Q: The target is the 4-oxalocrotonate tautomerase-like domain-containing protein from Pseudomonadota, and the binder is a 74-residue miniprotein. Every structure and verdict discussed here is computed: they reflect predicted interface quality, and no experiment stands behind them.
Target sequence: MPHIHITTWPIDSDEKAKKLLEEITRVMHNTLGCPLDKISISIQEIQPSRWSDAGVVGNDPDFKTKSRRMDFGDSQHEAS
Starting binder, the first parent sequence: GPRVEREVDEDGNVLLTVKTSEGYIIMIKDIYLDKKYSKKILESFIDSMAALITKLVENGDISESPSEYWKKLQ

Predicted complex (target, then binder):
């Protein structure tokens, strides 16, 4: 049986989660030819505080900019 | 816009990561396919998945970034 595991931050409604699951199932069925009753999908929700890109946690207010860093040099703020 | 990054590990598992210009990531991993597919079919599947995820982000059906999601929950 094919299976897809999704890791994402929390989806904000059951209806949106259902839409995601149904639409992915449709893609698998239409492109791979998998029978519908053989497709399974699971969602693992990860809080933004437990997600990081480039070592920047997902709930950092500067996540959009800092998460694109290529080195640690952009964080040279010193405590006095 | 969203972009799709794809990787196949040495065991043949497919990782599909969707990034936006804001660093948004949806990771679809552990895609267990119960048979081998041709490269052409796999590429069609991955391209269709990328198009779907892009549409869902643009429609607001999934969040564009963790900070935007976190703000909605506050």
């Amino acid at each position: 049986m094919p299976h897809i595991h999704i890791t994402t931050w929390p989806i904000d409604s059951d209806e949106k989660a259902k839409k995601l699951l149904e639409e992915i199932t449709r893609v698998m069925h239409n492109t791979l030819g998998c029978p519908l009753d053989k497709i399974s999908i699971s969602i693992q929700e990860i809080q933004p505080s437990r997600w990081s890109d480039a070592g920047v946690v997902g709930n950092d207010p500067d996540f959009k900019t800092k998460s694109r860093r290529m080195d640690f040099g952009d964080s040279q703020h010193e405590a006095s | 816009g969203p972009r799709v990054e794809r990787e196949v590990d040495e065991d043949g598992n497919v990782l599909l990561t969707v990034k936006t210009s804001e660093g948004y990531i949806i990771m679809i991993k552990d895609i267990y396919l119960d048979k081998k597919y041709s490269k052409k079919i796999l590429e069609s599947f991955i391209d269709s998945m990328a198009a779907l995820i892009t549409k869902l982000v643009e429609n607001g059906d999934i969040s564009e970034s963790p900070s935007e999601y976190w703000k909605k929950l506050q």
Take I41D first. I41 is on the binder's first helix, only grazing the target's T31 and L32. What does an acid do there?

A: The predicted effect is neutral, so the parent sequence stays as it is. D41 has the same marginal contact with T31 and L32. The likely reason is that this position sits too far out for its side chain to matter much.

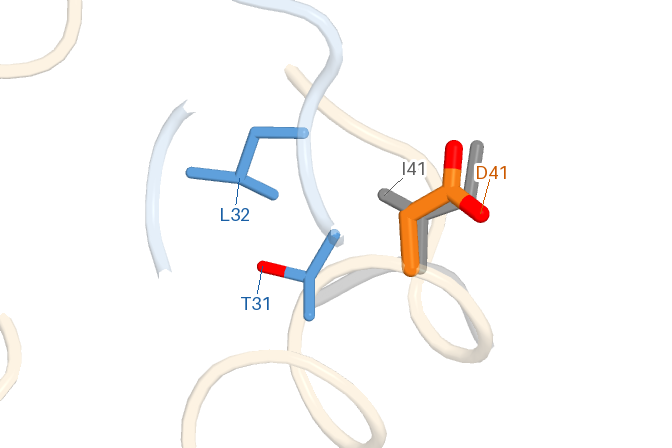
I41D, with the old side chain in gray, the new one in orange and the target's T31 and L32 in blue. Each close-up shows one of several predicted models, with close polar atoms joined by dashes; the text goes by what most predictions agree on, which may be fewer bonds.

Q: Next is S63I, in a binder loop just before the second helix. S63 makes no steady contact with the target. Does a larger, nonpolar side chain change that?

A: The predicted effect is positive, and I63 joins the parent sequence. The isoleucine now rests against the target's D12. Nearby, the binder's Y24 gains a side-chain hydrogen bond to the backbone of P10, while P66 lets go of W9 and F63. Extra nonpolar bulk at 63 probably helps, though contacts shift in both directions.

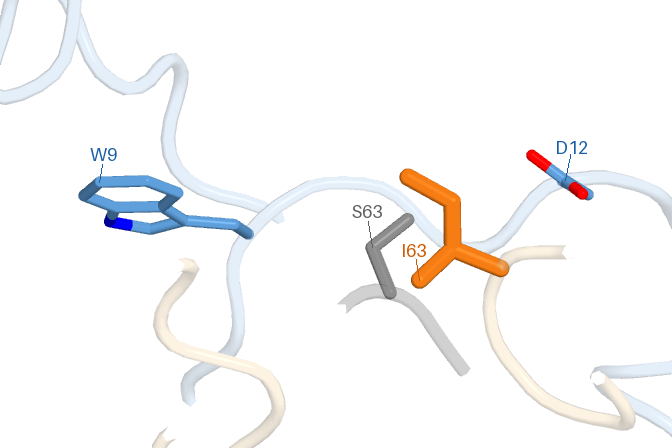
S63I beside the target's W9 and D12.

Q: Now a double swap, Y24F/I63S. Y24, in a loop, lies against the target's W9 and hydrogen-bonds to the backbone of P10. I63 rests on D12. The first swap removes a hydroxyl, and the second restores the original serine.

A: The predicted effect is negative, and neither swap is kept. F24 still lies against W9 but has lost the bond to P10, and S63 has only a slight contact with D12. Serine's small polar side chain has less to bury, which may explain part of the drop, but this design cannot divide the blame between the two.

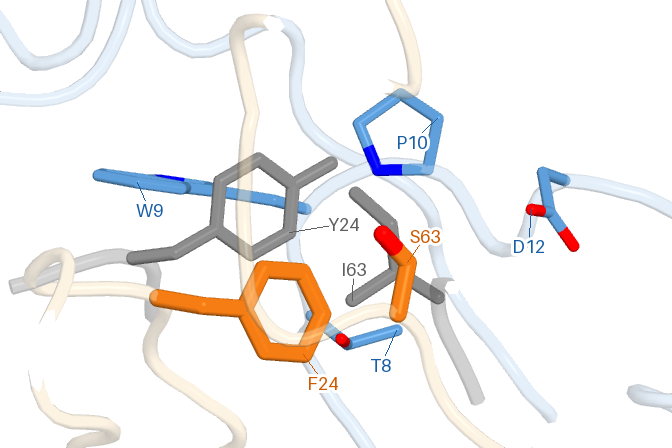
Y24F/I63S, shown with the target's T8, W9, P10 and D12.

Q: What about F45D? F45 is on the first helix, its ring set against the target's V27, M28 and L32.

A: The predicted effect is strongly negative, and F45 stays. D45 keeps L32 and meets T31, but contact with V27 and M28 is gone. Elsewhere, the binder's Y37 also loses L32. The likely reason is that a charged side chain is a poor partner for a nonpolar patch.

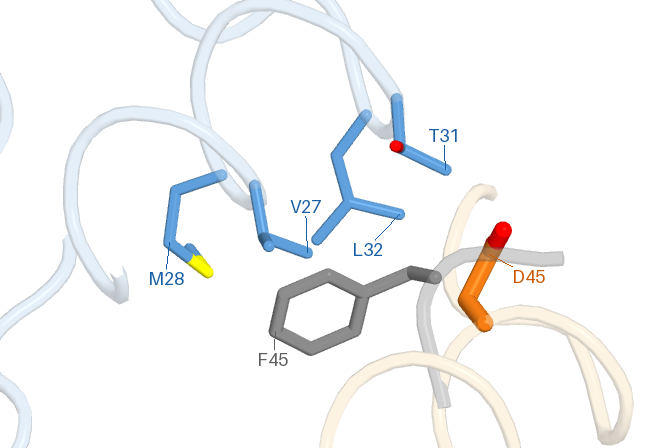
F45D against the target's V27, M28, T31 and L32.

Q: Then a triple, E22K/Y37M/L73F. E22, in a loop, makes slight contact with the target's K64. Y37, in another loop, covers L32. L73, near the end of the second helix, touches N59.

A: The predicted effect is strongly negative, and the parent sequence is unchanged. K22 sits marginally by W9 and K64, M37 still covers L32, and F73 finds no steady partner. K22 places a positive charge near the positive K64, a plausible handicap, but nothing here isolates it from the other two swaps.

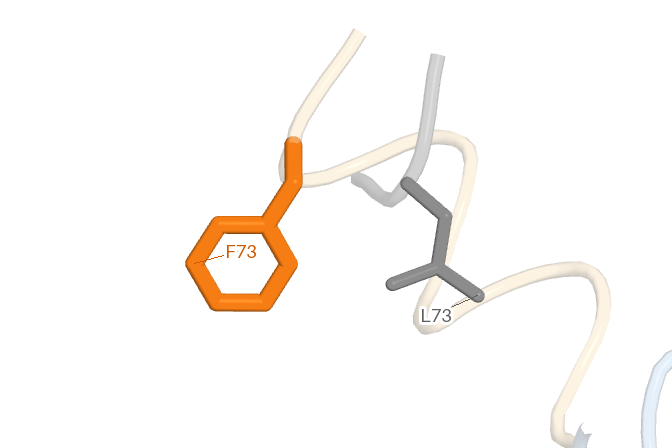
L73F, with the old binder laid onto the new pose and no target residue close enough to be drawn.

Q: Y24F returns, now paired with K29I. Y24 still lies on the target's W9 and bonds to the backbone of P10. K29, on the binder's third strand, just brushes H5.

A: This time the predicted effect is positive, and both swaps enter the parent sequence. F24 settles against F63, K64 and R68 instead of W9, and I29 lies against I6. The binder's K19 loses its salt bridge with the target's D53, so the gain is not free. Nonpolar side chains meeting F63 and I6 are a reasonable explanation, with the credit shared between the two swaps.

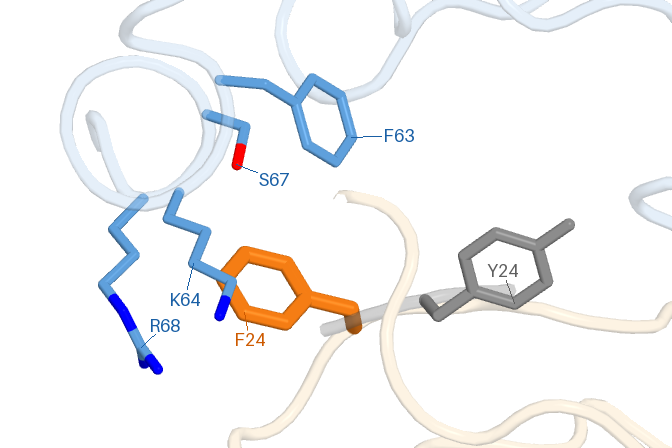
Y24F, with the old binder laid onto the new pose, near the target's F63, K64, S67 and R68.

Q: Another triple: D30E/S48E/L56H. D30, on the third strand, pairs with the target's H5 through its backbone. S48, on the first helix, lightly meets V27 and T31. L56, further along that helix, covers K19 and L20.

A: The predicted effect is positive, and all three swaps are carried forward. E30 keeps the backbone pairing, and E48 sits more firmly against V27 and T31. H56 holds on to K19 and L20 while adding a hydrogen bond to E23. The binder's D61 gives up its salt bridge with K19 and moves against K16. Histidine can form a hydrogen bond that leucine cannot, which may contribute, but the three swaps arrive together.

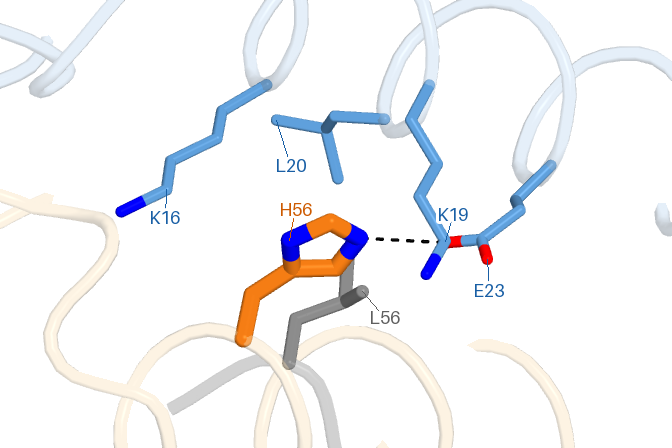
L56H near the target's K16, K19, L20 and E23.

Q: L33D/F45L/L52A touches three nonpolar positions. L33, in a loop, covers the target's L32. F45 lies on V27, M28 and L32, and L52, on the same helix, reaches E23, I24 and V27.

A: The predicted effect is negative, and the parent sequence holds. D33 leaves L32 for P2 and hydrogen-bonds to the backbone of M1. L45 keeps M28 and L32 and picks up T31, but loses V27. A52 reaches only E23. Alanine's small size leaves less nonpolar contact, a likely part of the loss, though the three swaps are not separated.

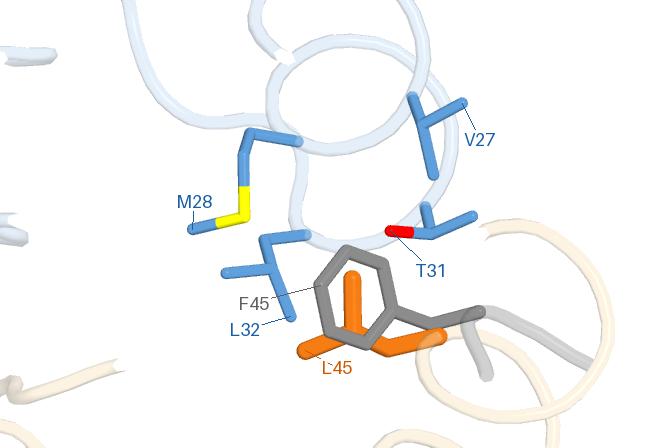
F45L alongside the target's V27, M28, T31 and L32.

Q: Consider Y32K/E48Q. Y32, on the third strand, pairs with the target's H3 through its backbone and also lays its side chain on H3. E48 rests against V27 and T31.

A: The predicted effect is neutral, and neither swap is adopted. K32 keeps the backbone pairing but loses the side-chain contact with H3, while Q48 touches the same two residues as before. The retained backbone bond may be what counts most at 32.

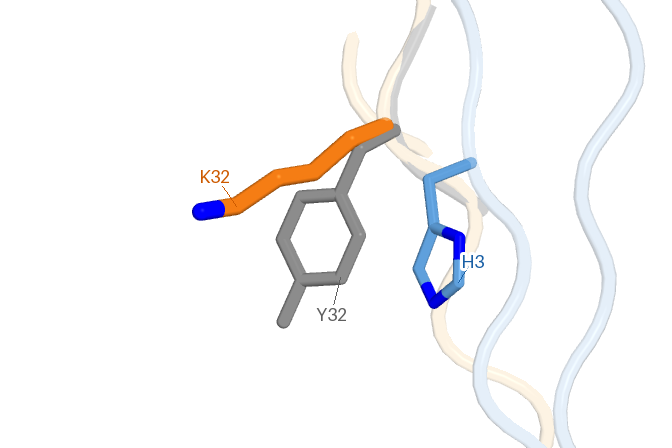
Y32K beside the target's H3.

Q: I63T tests the loop position alone. I63 now pairs with the target's P10 through its backbone and lies against P10 and D12. Threonine is smaller and more polar.

A: The predicted effect is negative, and I63 stays. T63 has only a faint contact with W9, and the backbone bond to P10 is gone. The binder's P66 and S67 gain contacts with G58, without rescuing the design. With a single swap the drop belongs to this position, probably because threonine offers less nonpolar surface.

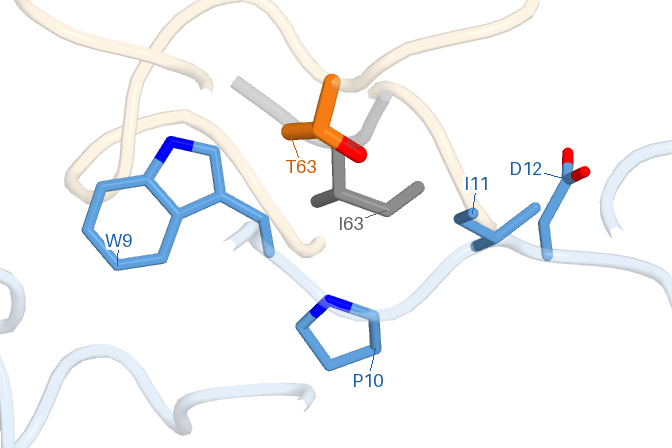
I63T with the target's W9, P10, I11 and D12.

Q: E30D reverses one earlier swap on the third strand. E30 pairs with the target's H5, backbone to backbone. Does the shorter acid cost anything?

A: The predicted effect is nil, and E30 remains. D30 makes the same backbone bond to H5. Both side chains carry the same charge and neither has a listed contact, so the length difference seems to matter little.

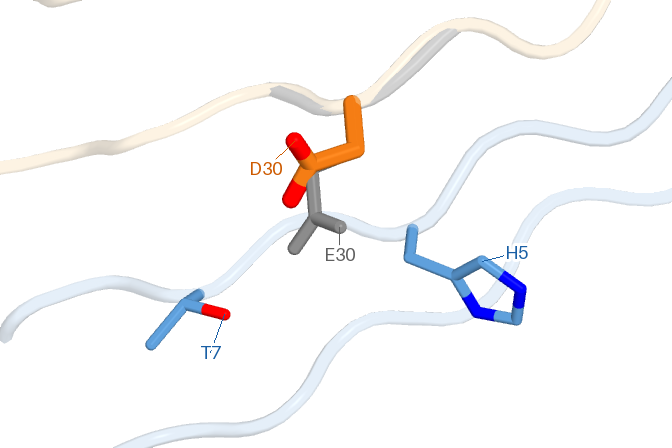
E30D near the target's H5 and T7.

Q: I28V trims a neighbor on that strand. I28 pairs with the target's T7 through its backbone, and its side chain touches W51.

A: The predicted effect is again neutral, leaving the parent sequence as it was. V28 keeps the bond to T7 but loses the contact with W51. Valine is only slightly smaller and still nonpolar, which may be why the change is tolerated.

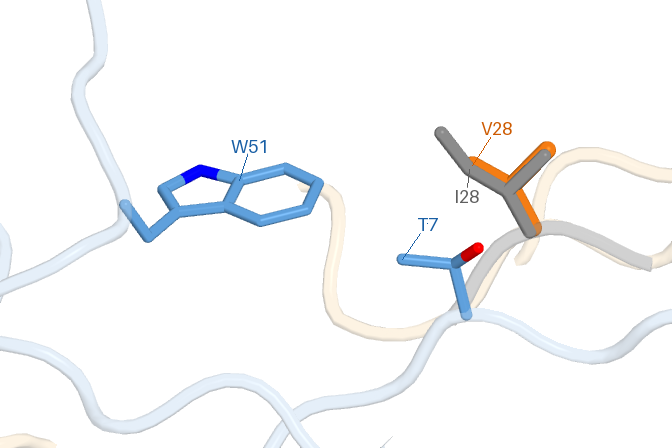
I28V near the target's T7 and W51.

Q: E48G strips a side chain from the first helix. E48 lies against the target's V27 and T31.

A: No real change is predicted, and E48 stays. G48 has just a slight contact with V27. The glutamate's contacts therefore appear to add little, which also makes E48 an unlikely main source of the gain it arrived with.

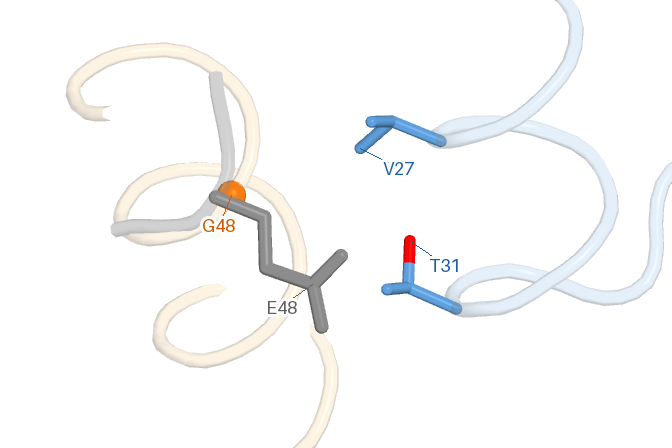
E48G by the target's V27 and T31.

Q: E64K flips a charge in the loop before the second helix, where E64 only skims the target's W9.

A: The predicted effect is neutral, so E64 is retained. K64 of the binder has the same faint contact with W9. With so little contact, the sign of the charge probably has little to act on.

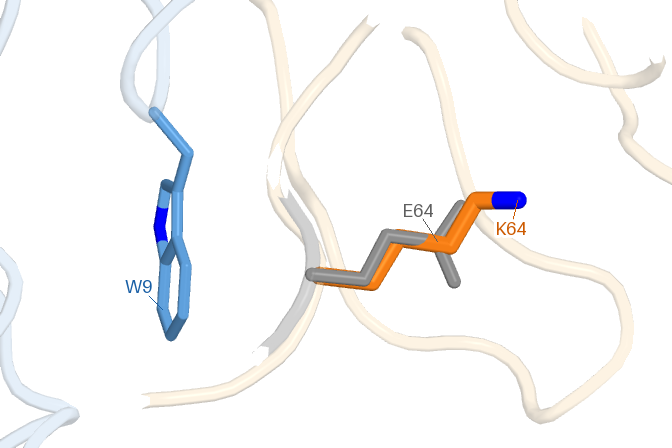
E64K by the target's W9.

Q: I28L/I29K/E30R rewrites three consecutive strand residues. I28 pairs with the target's T7 and touches W51, I29 lies on I6, and E30 pairs with H5.

A: The predicted effect is strongly negative, and none of the three is kept. L28 and R30 both end up against I4, and K29 takes over the backbone bond to H5. The pairings made by 28 and 30 are lost. Two charged, longer side chains may disturb how the strand sits, but the swaps cannot be told apart.

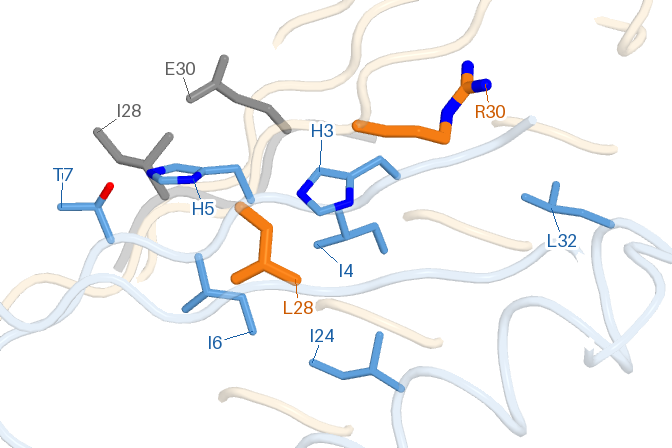
I28L/E30R with the target's H3, I4, H5, I6, T7, I24 and L32.

Q: Y32R/E64H revisits two positions. Y32 pairs with the target's H3 and covers it with its side chain, and E64 skims W9.

A: The predicted effect is neutral, and the parent sequence stands. R32 keeps the backbone bond to H3 without the side-chain contact, and H64 still only skims W9. As with lysine at 32, keeping the backbone pairing may be enough.

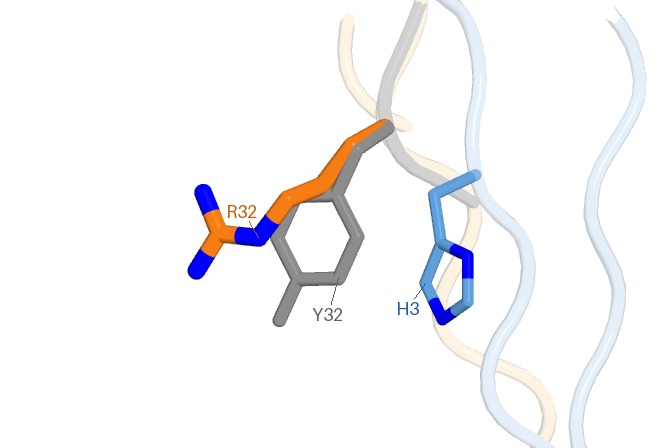
Y32R next to the target's H3.

Q: L52M/I62T/P66L combines a helix swap with two near the second helix. L52 lies against the target's E23, I24 and V27, I62 against W9, and P66 against N59.

A: The predicted effect is negative, and all three are dropped. M52 keeps E23 and I24 but loses V27. T62 trades W9 for faint contacts with I11, D12, K16 and L20, while L66 moves onto W9. Threonine's more polar side chain may suit W9 less well, but the contributions are not separable.

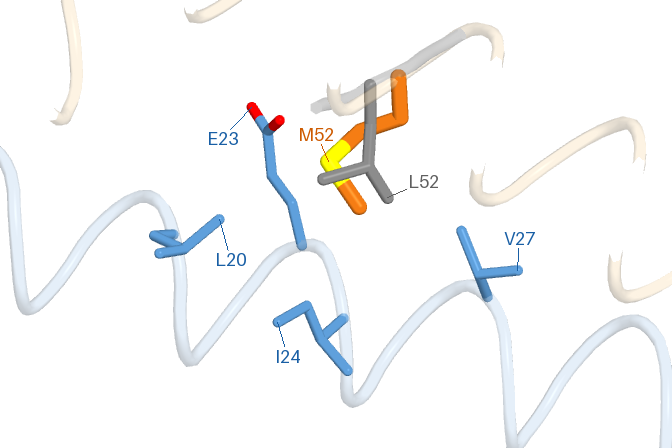
L52M near the target's L20, E23, I24 and V27.

Q: Which design stands best overall, and how does it compare with the start?

A: It is the parent sequence carrying S63I, Y24F, K29I, D30E, S48E and L56H. Its predicted interface is confident, and it ranks far above the starting design.
Best design: GPRVEREVDEDGNVLLTVKTSEGFIIMIIEIYLDKKYSKKILESFIDEMAALITKHVENGDIIESPSEYWKKLQ

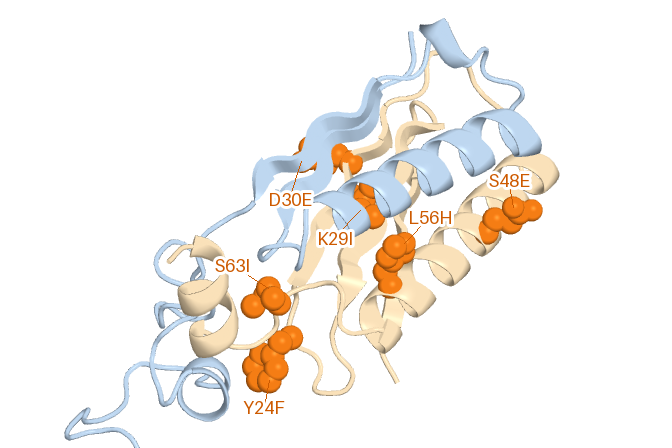
The whole complex, with the target in pale blue, the binder in pale orange and the side chains that differ from the start as orange spheres.

Q: What, then, does this target want from a binder?

A: The predictions favor a nonpolar helix face against the target's I24, V27, M28 and L32. F45 is the clearest case, since aspartate there is strongly negative. L52 probably belongs with it, though alanine and methionine were tried only in company. Position 63 wants nonpolar bulk: isoleucine helps, and threonine alone hurts.

On the third strand, the predictions favor keeping the backbone pairing with H3, H5 and T7. Side chains at 30 and 32 look flexible, and valine is tolerated at 28. Isoleucine at 29 and phenylalanine at 24 arrived together in a gain, so their separate worth is uncertain. The same holds for H56, although reverting 30 or emptying 48 costs nothing, which hints that histidine matters more.

What to avoid is charge in the nonpolar helix patch, small or polar side chains at 63, and, more tentatively, lysine at 22 near the target's K64. Positions 41, 48 and 64 leave the most freedom.